Q: What is the target, and what is meant to bind it?
A: The target is the molybdopterin synthase subunit MoaD from Methanothrix, a small sulfur-carrier protein, or possibly one domain of it. The binder is a nanobody of 112 residues. All structures and binding outcomes discussed here come from computational prediction, not from measurement.

Q: Here are the sequences, each numbered sequentially from its first residue, so nanobody numbers may differ from antibody schemes.
The target: MRVVVRSFARFREVVGEEAAFDLPEGSTLADLLEEVASAHPGLERVLSELEGAGGIGVTVLLNRRGADPSDLRRTVLEEGDEVAILPPFSGG
The starting nanobody: EVQLVESGGGLVQAGGSLRLSCVASGITDDIEFVAWYRQPPGNERDWVATIFDDAGLYADSVKGRFTVSRDNAKNTLYLQMNSLEPEDTATYYCWDFDHYIWGQGTLVTVSS

This is the structural model for those sequences.
């Protein structure tokens, strides 16, 4: 199945604004994020820099809706899904 | 270089409304991914609202009362604040996620 990843801010510089990924059917949102990190080694550096400011280094949206970090391994993707990778909004 | 300038702050009674503006200058692109943050006196900056891809996301404390919007022709982000409460008193900042720059801020004071 094919999913589209849209990346914003610092993630756009590493992953690109928009990239397509081909995944096995039944793949989860967590599986996708692992594939993105594997394909783009610079992603770990950006995540580390954002985590240094406290908290989780990424906000993930599935079809423009927030994904609960505790549900990433349970969130099954479908053909044509759009996943957005954003920096965290909360912080301090 | 890129600059963000907030305006529209001021003194308002509880229950009132204000509209804040954040104007971007010195950029060659439209402002695409910008957020509003606020810093109450003596506290950390807190996230308020973000606009991306023409969708708005909101902190729970402001949901239903605040609306973020964008006018690409003017390179301006707006924050419409309704039903203001004294707890909304803060200096409000806009943040550009692509250029990693803050504005100077605009003070909002909500009196009871």
């Amino acid at each position: 199945m094919r999913v589209v990843v849209r990346s914003f801010a610092r993630f756009r510089e590493v992953v690109g604004e928009e990239a397509a990924f081909d995944l096995p059917e039944g793949s989860t949102l967590a599986d996708l994020l692992e594939e993105v990190a594997s394909a783009h080694p610079g992603l770990e550096r950006v995540l580390s820099e954002l985590e240094g400011a406290g908290g989780i280094g990424v906000t993930v949206l599935l079809n423009r809706r927030g994904a609960d970090p505790s549900d990433l391994r349970r969130t099954v993707l479908e053909e044509g899904d759009e996943v957005a990778i954003l920096p965290p909004f909360s912080g301090g | 270089e890129v600059q963000l300038v907030e305006s529209g702050g001021g003194l308002v009674q509880a229950g009132g409304s204000l509209r804040l503006s954040c104007v971007a200058s010195g950029i060659t692109d439209d402002i695409e991914f910008v957020a509003w943050y606020r810093q109450p006196p003596g506290n950390e900056r807190d996230w308020v609202a973000t606009i991306f891809d023409d969708a708005g996301l909101y902190a729970d404390s402001v949901k239903g009362r605040f609306t973020v919007s964008r006018d690409n022709a003017k390179n301006t982000l707006y924050l419409q604040m309704n039903s203001l409460e004294p707890e909304d008193t803060a200096t409000y900042y806009c943040w550009d996620f692509d250029h990693y720059i803050w504005g100077q801020g605009t003070l909002v004071t909500v009196s009871s």
Which part of the target matters?
A: The site considered here joins a greasy patch (F8, L61, L86) to the tail segment P87, P88, F89 and G92. Arginines R6, R10, R12 and R64 surround it, with A9 alongside. The starting nanobody has no reliably predicted placement on the target, so its contacts can't be assigned.

Q: Take L57F in CDR2 together with F97A in CDR3. Neither old residue has an assignable contact. Is this variant predicted to be a stronger binder?
A: No, a weaker one, so the starting design stays the best so far. The variant's placement is unresolved too. F97A removes a large aromatic side chain, which may be costly, but L57F changes at the same time and the two can't be separated.

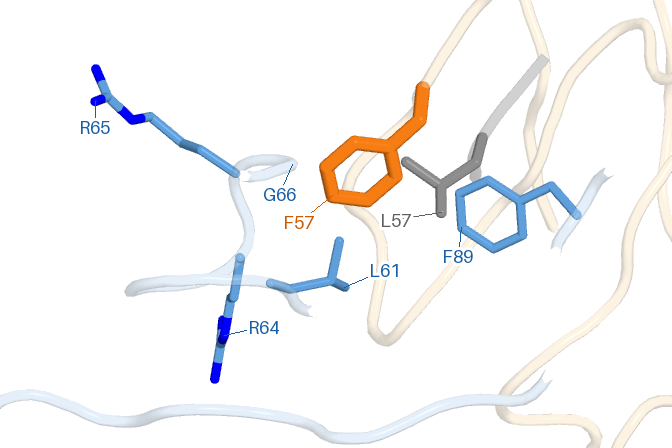
Close-up of the L57F replacement near target residues L61, R64, R65, G66 and F89, with the old side chain gray, the new one orange and the target's residues blue. Each close-up shows one of several predicted models, with close polar atoms joined by dashes; some don't hold up in repeat predictions, and the text doesn't count them.

Q: Next, T50R in CDR2 with Y100D in CDR3, again with no contacts known for T50 or Y100. Is predicted binding tightened or loosened?
A: Loosened, by the look of it, and the best design so far is unchanged. No contacts can be read for R50 or D100. A positive charge at 50 probably sits poorly beside so many target arginines, though the pair doesn't show which replacement does the harm.

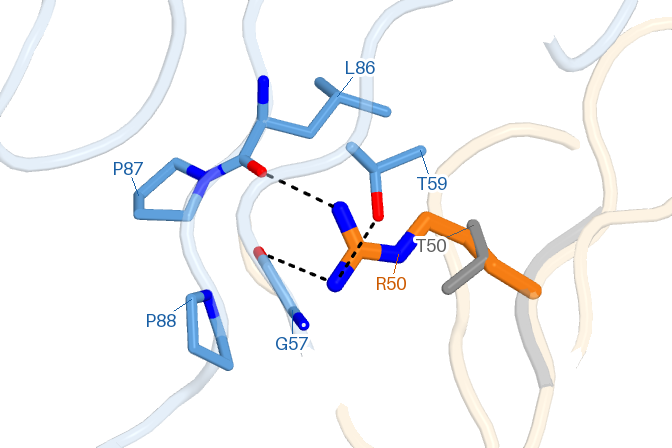
Close-up of T50R, with the old binder laid onto the new pose and target residues G57, T59, L86, P87 and P88 drawn.

Q: Suppose the best design so far acquires D53E in CDR2 and F97E in CDR3. The old residues' contacts are still undefined. Which direction would predicted binding move?
A: Downward, most likely, so this variant is set aside. Its pose is no clearer. D53E keeps the negative charge and only lengthens the side chain, while F97E trades a greasy ring for a charge. The second looks like the harsher change, but that is an inference.

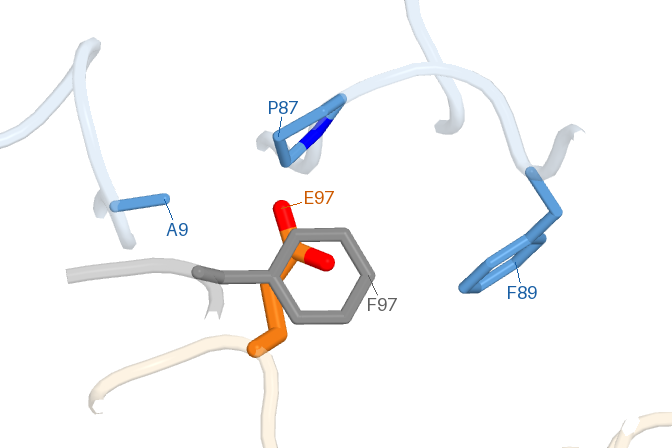
Close-up of the F97E replacement, with target residues A9, P87 and F89 drawn.

Q: I'm curious whether L57K in CDR2 plus Y100N in CDR3 leaves the target bound more firmly, starting from residues with no settled contacts.
A: No, less firmly, according to the prediction, and the best design so far stands. K57 and N100 have no dependable contacts either. Lysine replaces a greasy side chain with a positive one, a doubtful choice near arginines, but Y100N may share the blame.

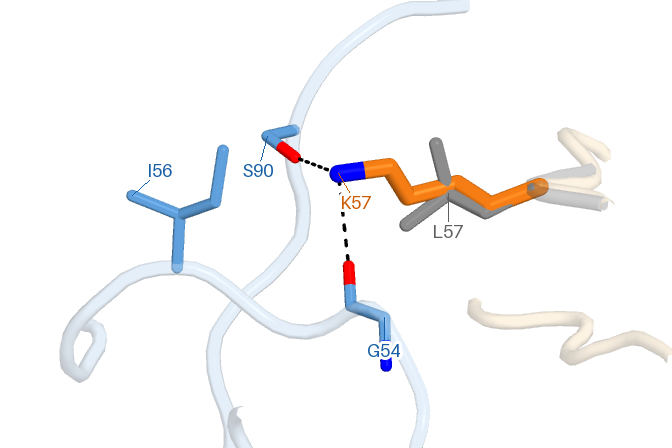
Close-up of L57K, with the old binder laid onto the new pose and target residues G54, I56 and S90 drawn.

Q: Does Y100H, a single replacement in CDR3, do anything to predicted binding? Y100's partners remain unknown.
A: Not really; it's neutral, and the best design so far is kept. H100 can't be placed with confidence. Both side chains carry an aromatic ring, which may be why little changes.

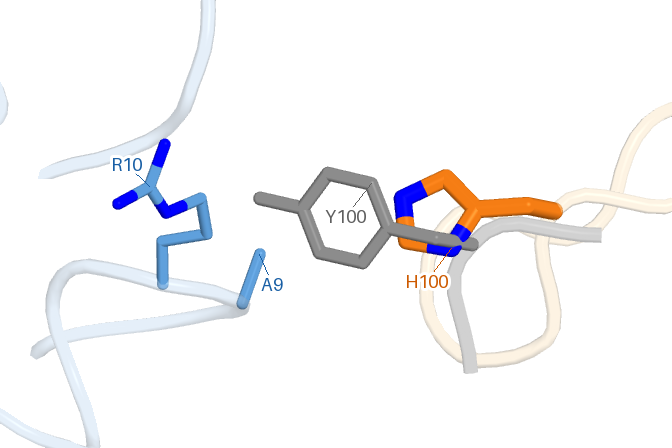
Close-up of the Y100H replacement, with target residues A9 and R10 drawn.

Q: F97L is also a single replacement in CDR3, at a residue whose contacts are undefined. Is it favourable or unfavourable for predicted binding?
A: Unfavourable, so F97 stays. The variant's contacts are unresolved as well. Leucine is still greasy but has no ring, which suggests that position 97 needs an aromatic side chain and not just a greasy one.

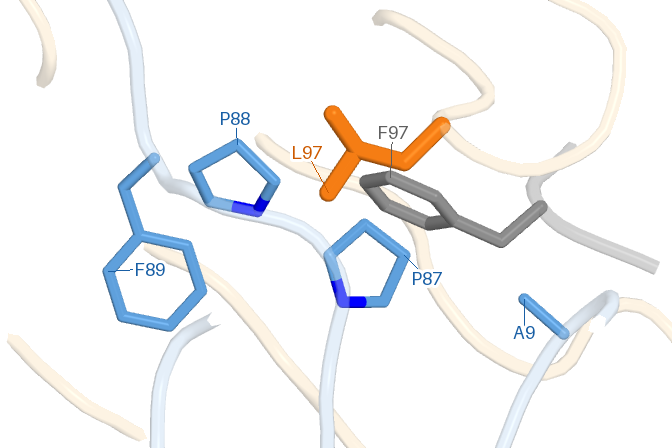
Close-up of the F97L replacement, with target residues A9, P87, P88 and F89 drawn.

Q: Now F33V in CDR1 with F52V in CDR2, two phenylalanines without assignable contacts. Is this variant predicted to be a stronger binder?
A: Yes, stronger, and it becomes the best design so far. The pose also becomes clear enough to read: V33 lies against the target's F8 and L86, and V52 against F8, L61 and L86. Valine is smaller yet still greasy, so it may fit this patch more closely. The two replacements share the credit.

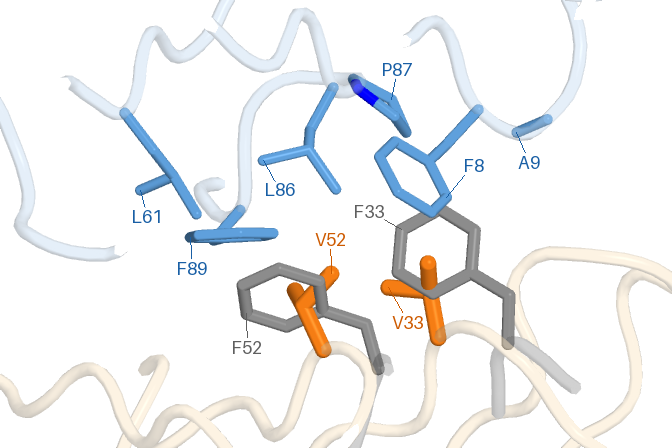
Close-up of F33V and F52V, with target residues F8, A9, L61, L86, P87 and F89 drawn.

Q: From that design, consider T50D in CDR2 and D98E in CDR3. T50 rests against the target's F89, and D98 forms a salt bridge with its R12. Is predicted binding tightened or loosened?
A: Loosened, by the look of it, and by a wide margin; the best design so far is retained. The readable pose is gone. D98E keeps its charge but is longer, while T50D puts a charge where T50 met an aromatic ring. Either could be responsible.

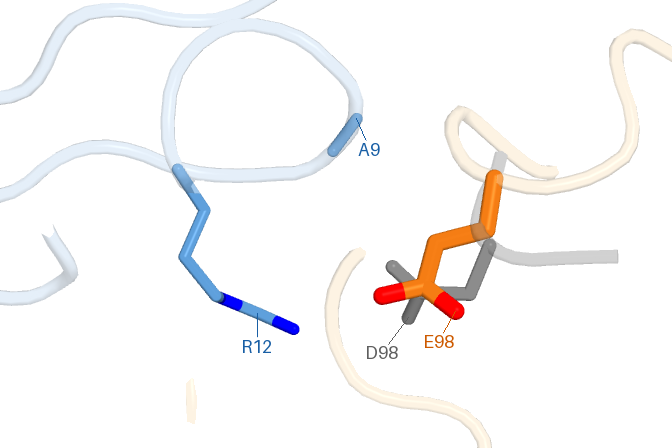
Close-up of the D98E replacement, with target residues A9 and R12 drawn.

Q: Suppose the best design so far acquires T50F and Y100G. T50 touches F89, and Y100 in CDR3 lies against the target's R10. Where would predicted binding go?
A: Downward, most likely, and a long way, so neither is adopted. No reliable contacts remain. Phenylalanine may be too bulky at 50, and glycine gives up the whole side chain at 100, but the two effects are not isolated.

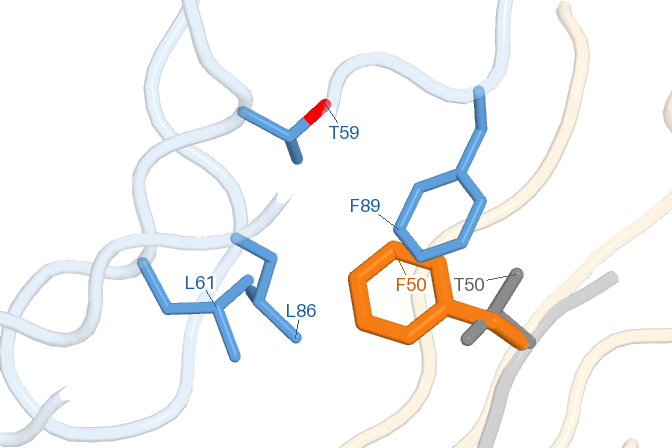
Close-up of the T50F replacement, with target residues T59, L61, L86 and F89 drawn.

Q: Would T50P and D98L leave the target bound more firmly? The old residues are the ones meeting F89 and bridging to R12.
A: No, far less firmly, in the prediction, and the best design so far holds its place. The placement is lost again. D98L cannot keep a salt bridge with R12, a likely cost, although T50P may contribute.

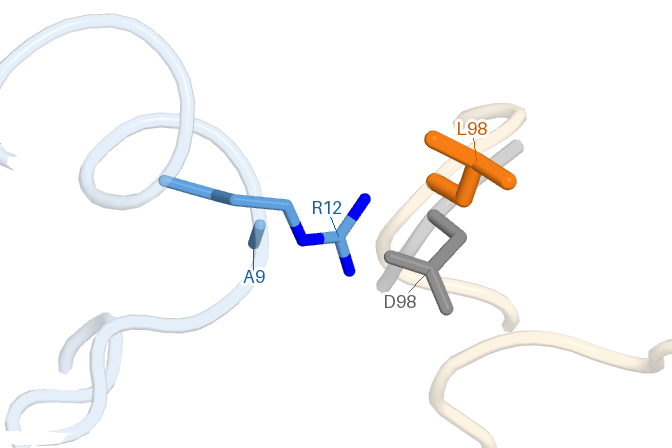
Close-up of D98L, with the variant laid onto the earlier design's pose and target residues A9 and R12 drawn.

Q: Does pairing L57Y with Y100D do anything to predicted binding? L57 packs against the target's L61 and F89, and Y100 against R10.
A: Yes, it weakens it, so both old residues stay. The contacts can no longer be read. Tyrosine is bulkier and more polar than leucine, which may suit L61 poorly. Aspartate's charge is opposite to R10's, so charge alone doesn't explain the loss.

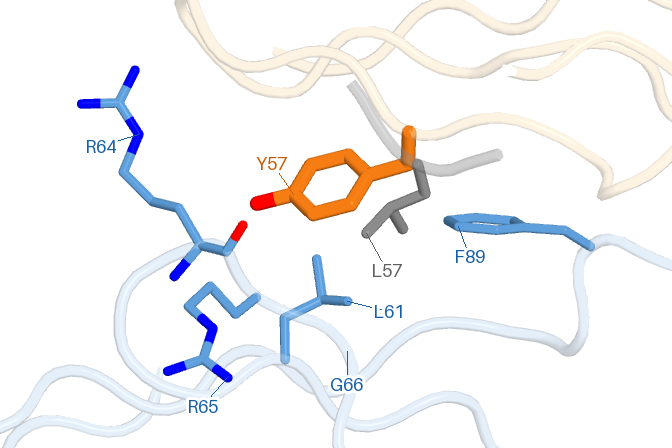
Close-up of the L57Y replacement, with target residues L61, R64, R65, G66 and F89 drawn.

Q: Next come E32D in CDR1 and A55V in CDR2. E32 touches F8 and bridges to R12, but also lies near the target's like-charged E17; A55 rests against R64. Favourable or unfavourable for predicted binding?
A: Favourable, and this variant becomes the best design so far. D32 keeps the salt bridge with R12 and is no longer listed near E17, while V55 still covers R64. The shorter acid may ease a repulsion, but the gain belongs to the pair.

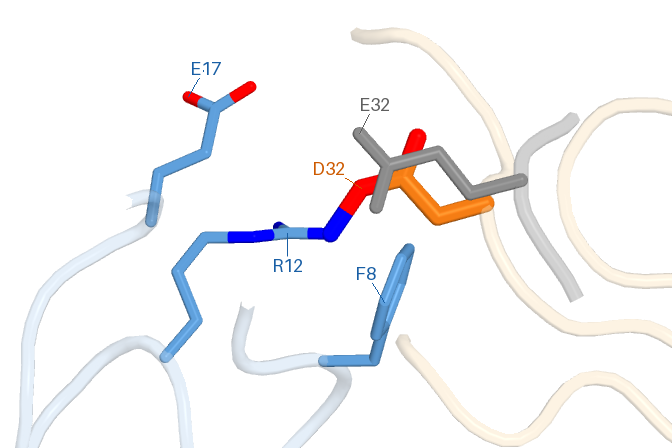
Close-up of the E32D replacement, with target residues F8, R12 and E17 drawn.

Q: Take V52L with L57W, both in CDR2. V52 packs against F8 and L86, and L57 against L61 and F89. Is this variant predicted to be a stronger binder?
A: No, a much weaker one, and the best design so far is untouched. Neither new residue has a dependable contact. Both remain greasy but are larger, so crowding is a reasonable guess, with the share of each unknown.

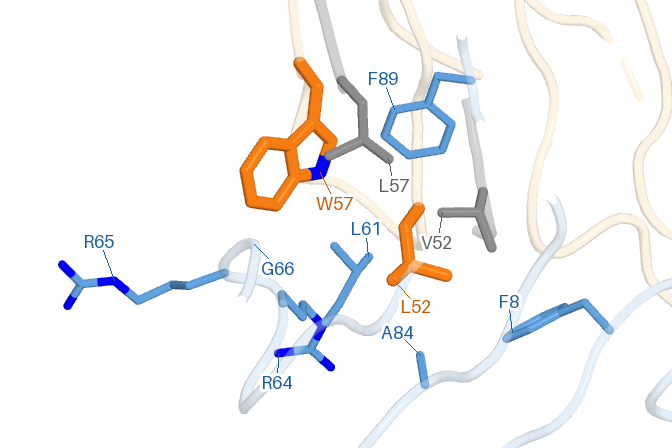
Close-up of V52L and L57W, with target residues F8, L61, R64, R65, G66, A84 and F89 drawn.

Q: With V55M and L57S, also in CDR2, is predicted binding tightened or loosened? V55 covers R64, and L57 meets L61 and F89.
A: Loosened, by the look of it, and severely; the variant is dropped. Its pose is unresolved. L57S swaps a greasy side chain for a small polar one, a poor match for L61 and F89, though V55M could also matter.

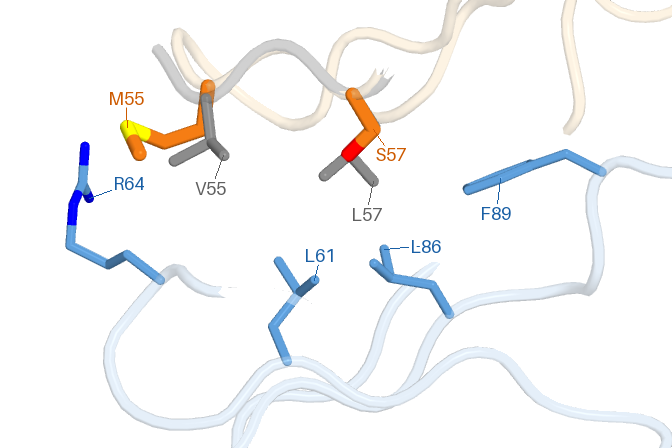
Close-up of V55M and L57S, with the variant laid onto the earlier design's pose and target residues L61, R64, L86 and F89 drawn.

Q: Suppose the best design so far acquires V52G and Y100E. V52 packs against F8 and L86, and Y100 against R10. Which way would predicted binding move?
A: Downward, most likely, and steeply, so the earlier residues remain. The new contacts can't be read. V52G removes the greasy side chain facing F8 and L86, a plausible cause, but this pair alone doesn't settle it.

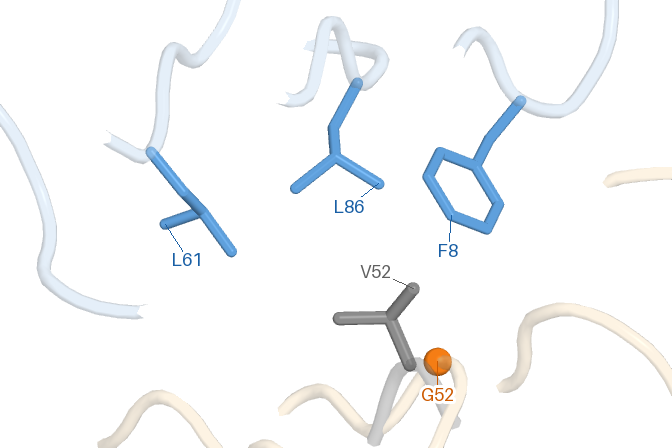
Close-up of V52G, with the variant laid onto the earlier design's pose and target residues F8, L61 and L86 drawn.

Q: Would T50V by itself leave the target bound more firmly? T50 touches F89.
A: No, less firmly, by prediction, and T50 is kept. V50 still touches F89, yet D54 loses its salt bridge with R64 and L57 its contact with F89. Valine is close to threonine in size but not polar, so a polar side chain may matter here; the contacts don't show how.

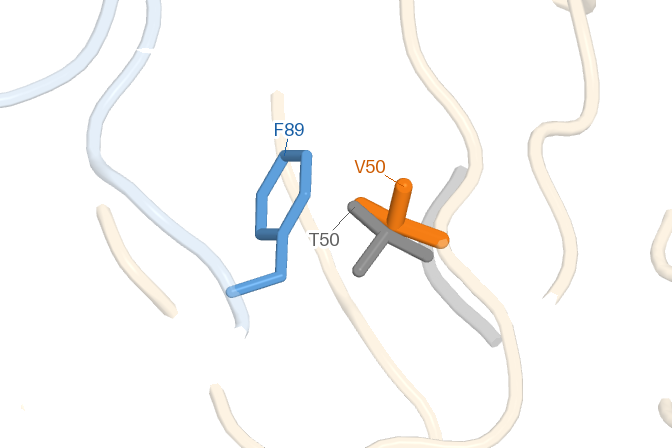
Close-up of the T50V replacement, with target residue F89 drawn.

Q: Does Y100E alone do anything to predicted binding? Y100 lies against R10.
A: Yes, it strengthens it by a large margin, and this variant becomes the best design so far. Oddly, E100 has only a marginal contact with R10, while V33 gains one with L86. A negative charge near the target's arginines may help, but the contacts don't fully explain the size of the gain. The result also points to V52G as the damaging half of the earlier pair.

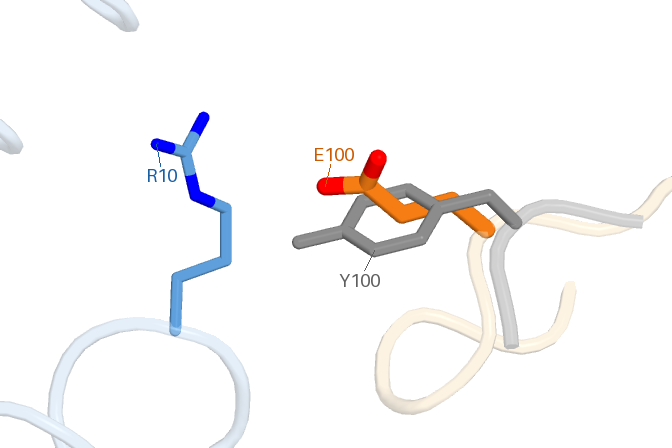
Close-up of the Y100E replacement, with target residue R10 drawn.

Q: Which design stands at the end, and how does it sit?
A: The Y100E variant is the overall best, predicted to bind far better than the start, with moderate confidence in its interface. Its sequence: EVQLVESGGGLVQAGGSLRLSCVASGITDDIDVVAWYRQPPGNERDWVATIVDDVGLYADSVKGRFTVSRDNAKNTLYLQMNSLEPEDTATYYCWDFDHEIWGQGTLVTVSS
V33 and V52 cover F8 and L86, while L57 reaches L61 and F89. T50, F97 and the framework residues Y37 and W47 gather around F89, and Y37's side chain also hydrogen-bonds to that residue's backbone. F97 touches P87 as well. D32 and D98 bridge to R12, D53 to R6 and D54 to R64, with V55 against R64.

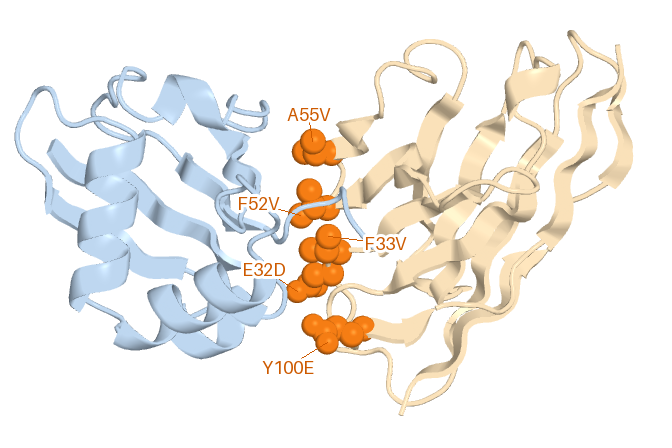
The whole final complex, with the target pale blue, the binder pale orange and the side chains that differ from the start shown as orange spheres.

Q: So what does this target want from a binder?
A: The predictions favor a compact greasy centre ringed by negative charge. Positions 33 and 52 suit valine: it replaces phenylalanine at both together, and glycine at 52 looks harmful. Position 57 appears to want leucine, since aromatic, charged and small polar substitutes all accompany losses, though always beside another replacement. Position 97 favors phenylalanine; even leucine alone is worse.

Position 50 favors threonine. Valine alone weakens predicted binding, and charged, bulky or proline substitutes appear only in losing pairs. Aspartates at 32, 53, 54 and 98 match the arginines, and the longer glutamate at 53 or 98 appears only in losing pairs. Position 100 tolerates histidine and favors glutamate, for reasons only partly visible. What to avoid, with that same caution, is extra bulk against the greasy patch, positive charge near the arginines, and loss of the ring at 97.